# Reshaping a minibinder for a lipocalin-like protein

The target is a lipocalin-like domain-containing protein from Flavobacterium.

Target sequence: MKTIKSIFTLLAFTTLLSCSKDDNDSRQPTVAELLTSGRWYFESMTTVTLDNCGKNTSIQFYENGNIYTETYSLNGASECVLSQVNSGTYELLSDTQLSTTNGSETNSSLVIVQISETQLIIRDESGSTHNTITFDKTQG

Starting binder, 90 residues: MKVTLELNGKEITLNADGSEQDKFQLKMFLERYLEVDDEEIAKKIVEAAMKVMKEANGKISAEEFIEKLREYAGEDAQEYIDEMEEKMLQ

Backbone model:
Amino acid sequence: MKTIKSIFTLLAFTTLLSCSKDDNDSRQPTVAELLTSGRWYFESMTTVTLDNCGKNTSIQFYENGNIYTETYSLNGASECVLSQVNSGTYELLSDTQLSTTNGSETNSSLVIVQISETQLIIRDESGSTHNTITFDKTQG
Amino acid sequence: MKVTLELNGKEITLNADGSEQDKFQLKMFLERYLEVDDEEIAKKIVEAAMKVMKEANGKISAEEFIEKLREYAGEDAQEYIDEMEEKMLQ
């Protein structure tokens, strides 16, 4: 009983700490500011196990609404090299909903599950199998 | 239109229609290999690179890309292209 209450209390405290009680002198960054705060490197995905080379893959969101991505993979000599680049646009539909457009394809079913200075977790809900992608600020 | 750049045993596809989005993609790609403080020189390099990509016939090697970039980017860009060549071509 107390163990269960402690878990719920911790979650509730985390939610309450998201409230603006102590932000007089220290402004909390917006979701937009966090999203555009630098390069996000792949850490894990629910549908695929990433190797160390694939963890060099990154996405960067820019304040002007642009996205740039770099994909790393092994070449024929087993060297980890840049293998693909892509660009597109995004729009924050809310603090938790993200829409991206790549060419003619738009995905408006992306959910920001978690975002902080060091972690971004996005769940792609566009298909029947939801893919959750965890990013961090550390290459590799 | 899409143009494939052969680099380090991979084929990197870039958009070469000359739109602002295409120039943005090319700029970000090149910034892996270039550190240019002068915005006017950086812009010249991106415009020259777009011209090289548009003139490629669907595919270009990194070596040929660099050679043609030198041809179009002007004298004040050459030192930066020297650095890019060292970083891109192993």

Every structure and binding outcome here is a computed prediction, with nothing measured in the lab.

## Positions 24 and 28 on helix 1

Round 1 tries F24K in the binder's first helix, where F24 rests against the target's Y62, N66, Y68 and S87. The variant's predicted interaction loses a great deal of strength against the starting binder, our working design. No reliable pose emerges, probably because a flexible, charged lysine cannot replace a flat ring beside the tyrosines.

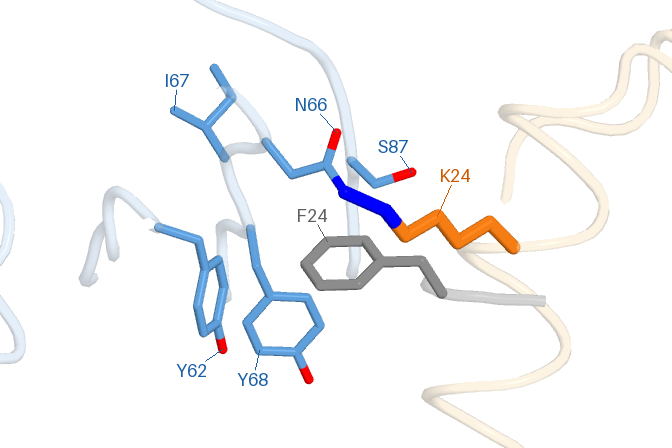
F24K near target Y62, N66, I67, Y68 and S87, with the old side chain gray, the new one orange and the target blue. The close-ups each come from a single predicted structure, whose polar contacts are dashed; the discussion ignores those that don't recur across predictions.

Round 2 makes M28L one turn along, where methionine lies against target Y62 and Y68. After this swap, the binder is predicted to hold on far more loosely than the working design. The pose is again uncertain. Leucine is also hydrophobic, so its shorter, branched shape is the likely problem.

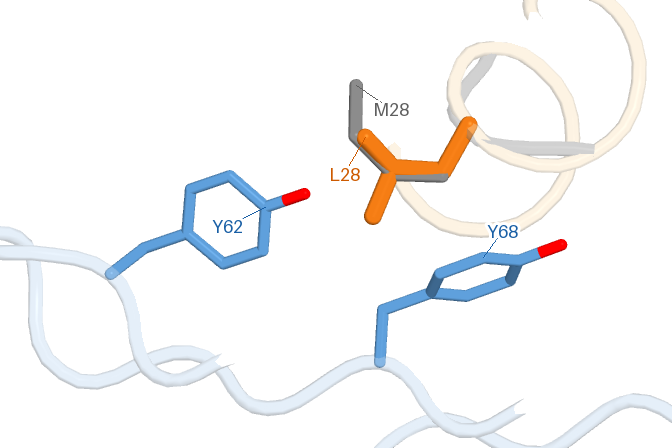
M28L laid onto the earlier pose, with target Y62 and Y68.

## Strand 2 and the neighboring helix face

Round 3 tests E11A on the binder's second strand, where glutamate only grazes target S83. Predicted binding is left essentially unchanged, and the swap is not kept. Alanine brushes target L82 and S83. Binder T13 gains backbone hydrogen bonds to target S83 and V85, while binder N8 loses target N75 and V81, a trade that may roughly balance.

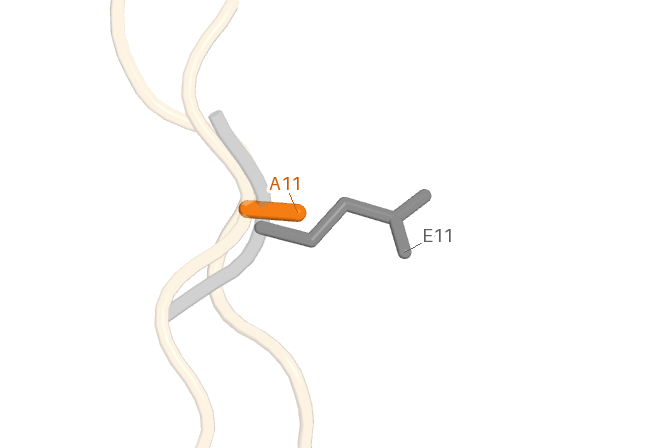
E11A, with the old binder laid onto the new pose and no target residue close enough to draw.

Round 4 brings F29W. Binder F29 packs against target L82, and its backbone hydrogen-bonds to target Y68. The modelled interaction loses much of the working design's strength. Tryptophan leans on target V85 and gives up both original contacts, suggesting that the larger ring does not fit the same space.

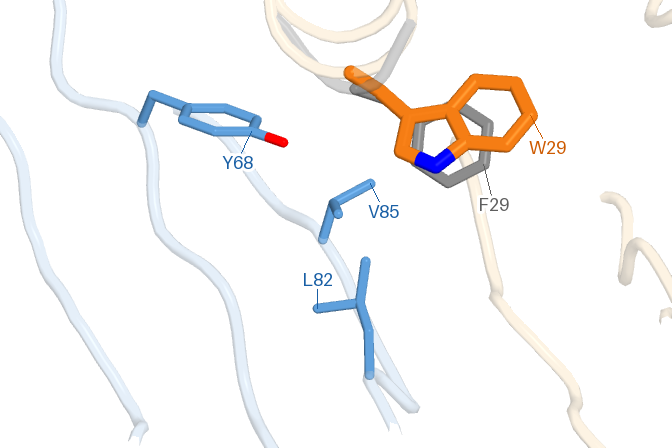
F29W with target Y68, L82 and V85.

Round 5 tries F24L, replacing the ring that meets target Y62, N66, Y68 and S87. The binder is expected to grip much more loosely than the working design, and the model cannot place it confidently. Together with the lysine result, this suggests that the site needs an aromatic face as well as hydrophobicity.

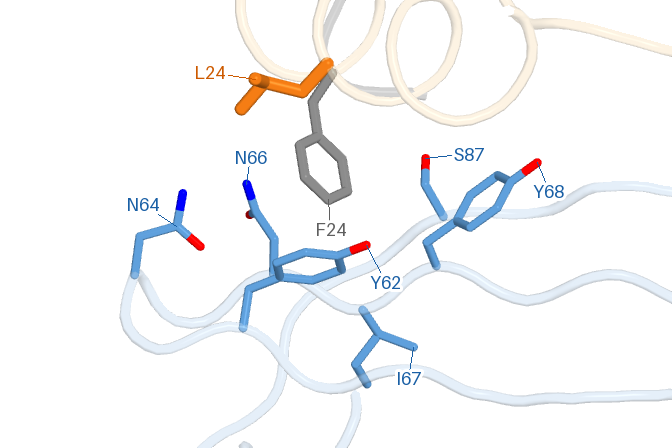
F24L laid onto the earlier pose, with target Y62, N64, N66, I67, Y68 and S87.

Round 6 uses E11K to reverse the charge of the glutamate skimming target S83. When it enters the working design, predicted binding is weakened. Lysine makes the same faint contacts as alanine did, with the same changes nearby, so contacts do not explain the difference. Adding positive charge here may be less tolerable than removing negative charge.

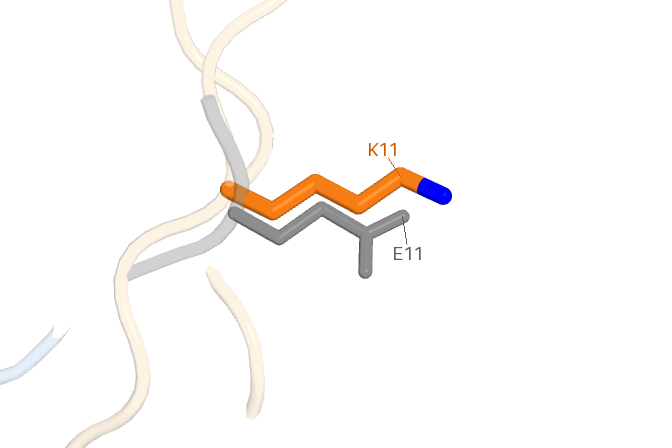
E11K, with the old binder laid onto the new pose and no target residue within drawing range.

Round 7 tests M28R at the methionine lying against target Y62 and Y68. The predicted interaction loses strength against the working design, though less than with leucine. Arginine still reaches both tyrosines. A long chain with no early branch seems to fit this spot, and an uncharged one seems to fit better.

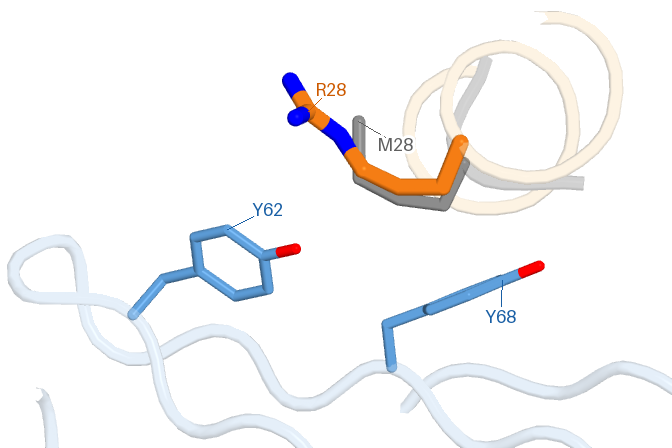
M28R with target Y62 and Y68.

## Strand 2 and the loop leading into it

Round 8 makes N8D in a binder loop. N8 touches target V81 and hydrogen-bonds through its backbone to target N75. After the swap, the binder is predicted to hold on far more loosely than the working design. Aspartate makes no lasting contact. Since E11A shed the same contacts harmlessly, the new negative charge is the likelier cause.

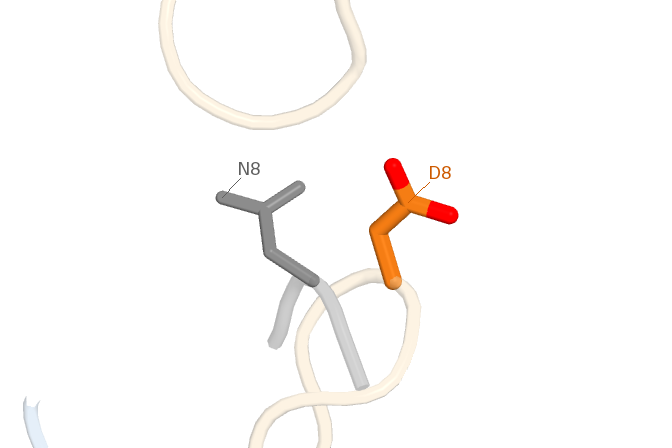
N8D, with the old binder laid onto the new pose and no target residue near enough to show.

Round 9 introduces L14M on strand 2, where leucine only just reaches target V85. Predicted binding is improved, and this becomes the working design. The pose shifts: M14 packs against V85, binder I12 meets target Q84, and binder T13 pairs its backbone with target S83 and V85, while binder N8 lets go.

That pairing also appeared with E11A, E11K and M28R, so it cannot explain the gain alone. Flexible methionine may settle against V85 more comfortably than leucine.

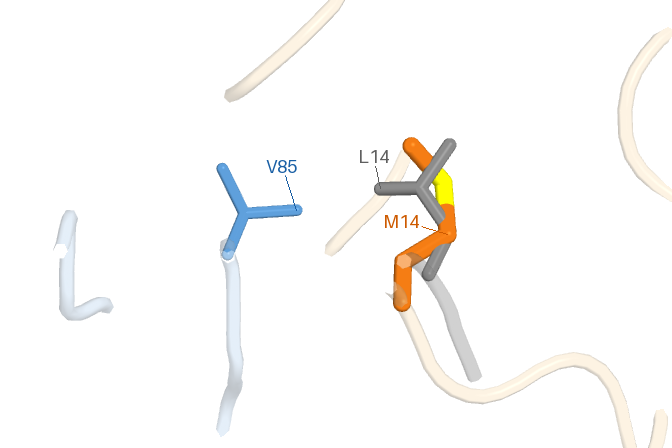
L14M with target V85, the old binder laid onto the new pose.

## The loop after helix 1

Round 10 combines L34M and D37I, at binder loop positions with no consistent target contact. The variant's predicted interaction keeps about the strength of the working design, and neither swap is carried forward. The new residues make no lasting contact either, which may be why so little changes.

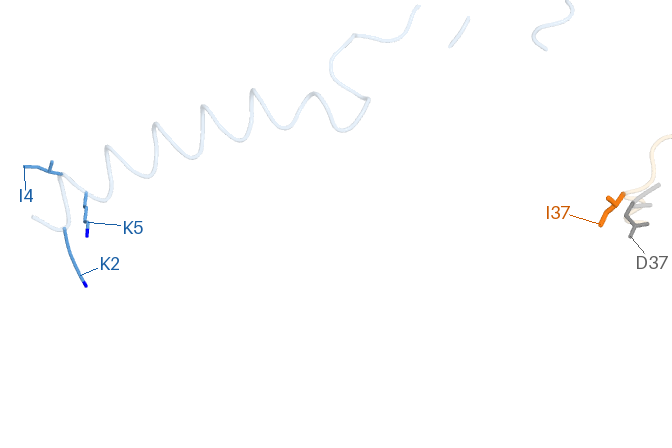
D37I with target K2, I4 and K5.

Round 11 tries L34I alone, at the same noncontacting leucine. The binder is predicted to hold on more tightly, so I34 joins M14 in the working design. Isoleucine makes no stable target contact, and binder I12 even loses target Q84. The contacts offer no explanation, though an effect on the loop's shape is possible.

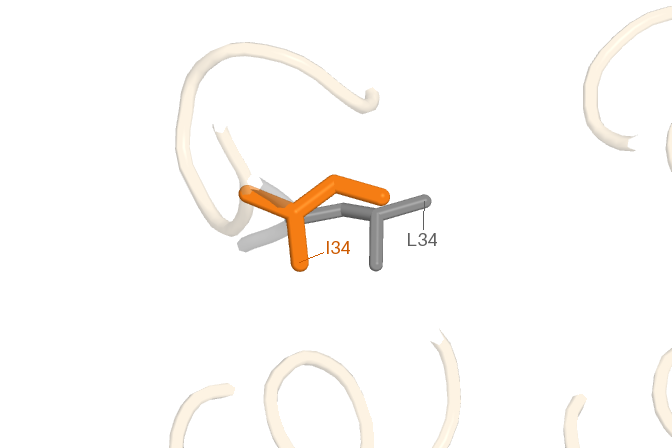
L34I, with no target residue close enough to draw.

## Across the helices and strand 2

Round 12 pairs F24W with F29T. In the current pose, binder F24 rests on target Y62 and N66, and binder F29 on target L82 and V85. With both swaps in the working design, predicted binding is severely weakened, and no dependable pose remains. Tryptophan may be too bulky and threonine too small, but their effects cannot be separated.

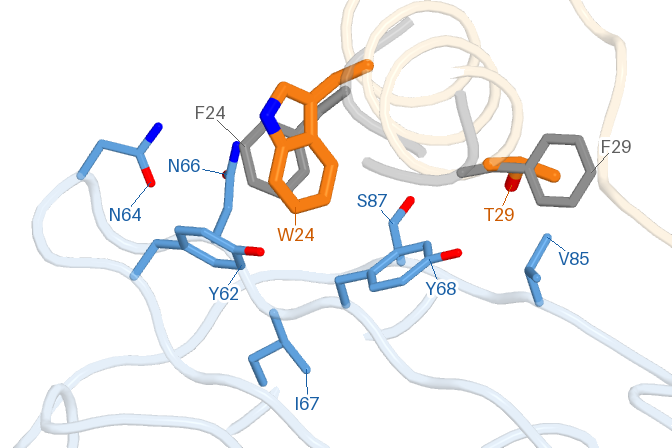
F24W and F29T with target Y62, N64, N66, I67, Y68, V85 and S87.

Round 13 combines N8K in the binder's loop with M53L in helix 2. Neither old residue now contacts the target consistently. The modelled interaction gains strength, and both swaps enter the working design. Neither new side chain holds a target contact, but the backbone of binder G9 hydrogen-bonds to target N75, and binder I12 regains target Q84. Given the aspartate result, positive charge may suit position 8, although neither swap can be credited alone.

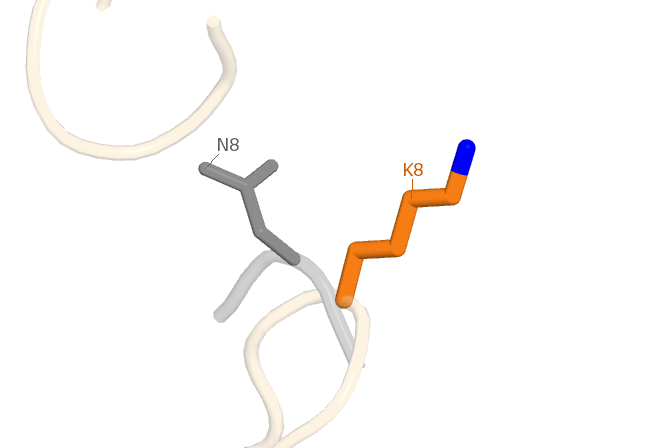
N8K, with no target residue within drawing range.

Round 14 tests R32V on helix 1. Binder R32 forms a salt bridge with target E70, hydrogen-bonds to target Y72, and packs against E70 and L82. After the swap, the predicted grip is far looser than the working design's, with no trustworthy pose. Valine presumably lacks the reach, charge and hydrogen-bond donors this site calls for.

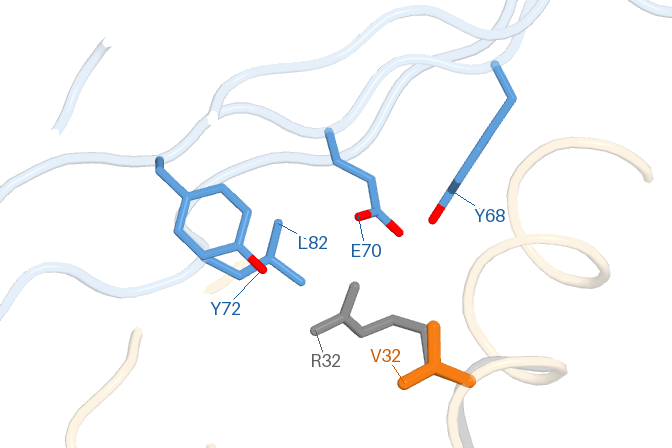
R32V laid onto the earlier pose, with target Y68, E70, Y72 and L82.

Round 15 repeats F24L in the updated working design, where the ring sits against target Y62 and N66. Predicted binding is sharply weakened, and the binder's placement is once more uncertain. The gains made elsewhere apparently cannot make up for losing this ring.

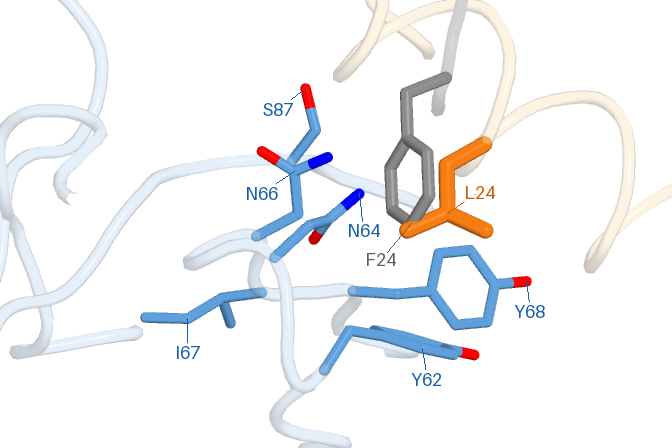
F24L with target Y62, N64, N66, I67, Y68 and S87.

Round 16 applies M14L and L53M, restoring two starting residues. Binder M14 packs against target V85, while binder L53 has no regular target contact. The predicted interaction loses strength, so the working design stays. L14 still meets V85, M53 makes no lasting contact, and binder Q21 gains a backbone hydrogen bond to target S87. The loss agrees with methionine's advantage in round 9, but either reversal could contribute.

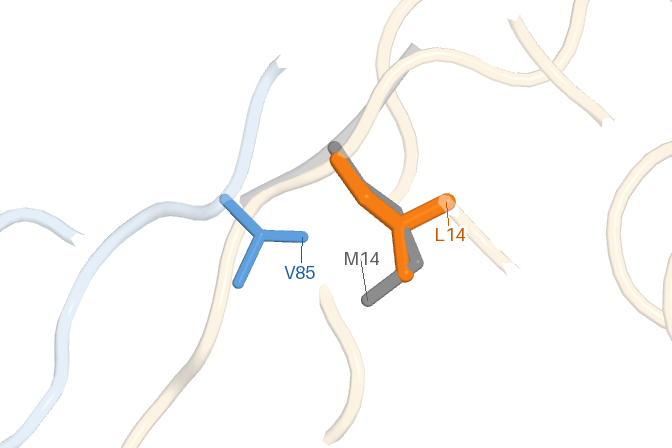
M14L with target V85.

## The whole interface

The best design comes from round 13 and carries N8K, L14M, L34I and M53L. It is predicted to bind far better than the starting binder, with a confidently modelled interface.

Final binder: MKVTLELKGKEITMNADGSEQDKFQLKMFLERYIEVDDEEIAKKIVEAAMKVLKEANGKISAEEFIEKLREYAGEDAQEYIDEMEEKMLQ

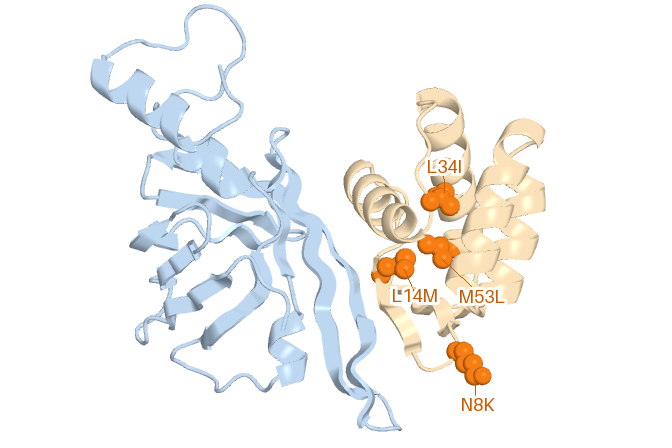
The final complex, with the target pale blue, the binder pale orange and the side chains that differ from the start as orange spheres.

Against this target, the predictions favor a helix and a strand working together. On the helix, they favor phenylalanine at 24 against target Y62 and N66, slender methionine at 28 against target Y62 and Y68, and phenylalanine at 29 over target L82 and V85. Position 32 appears to need a long, positive side chain for target E70 and Y72. Binder Q21, never varied, adds hydrogen bonds to target N66, S87 and G88.

On the strand, the favored design pairs the backbone of T13 with target S83 and V85, flanked by hydrophobic I12 and M14, while N15 hydrogen-bonds to target N86. Away from direct contact, the predictions favor isoleucine at 34, and K8 together with L53. They argue against aspartate at 8, lysine at 11, leucine or a positive charge at 24 or 28, tryptophan at 29, and a short, uncharged side chain at 32.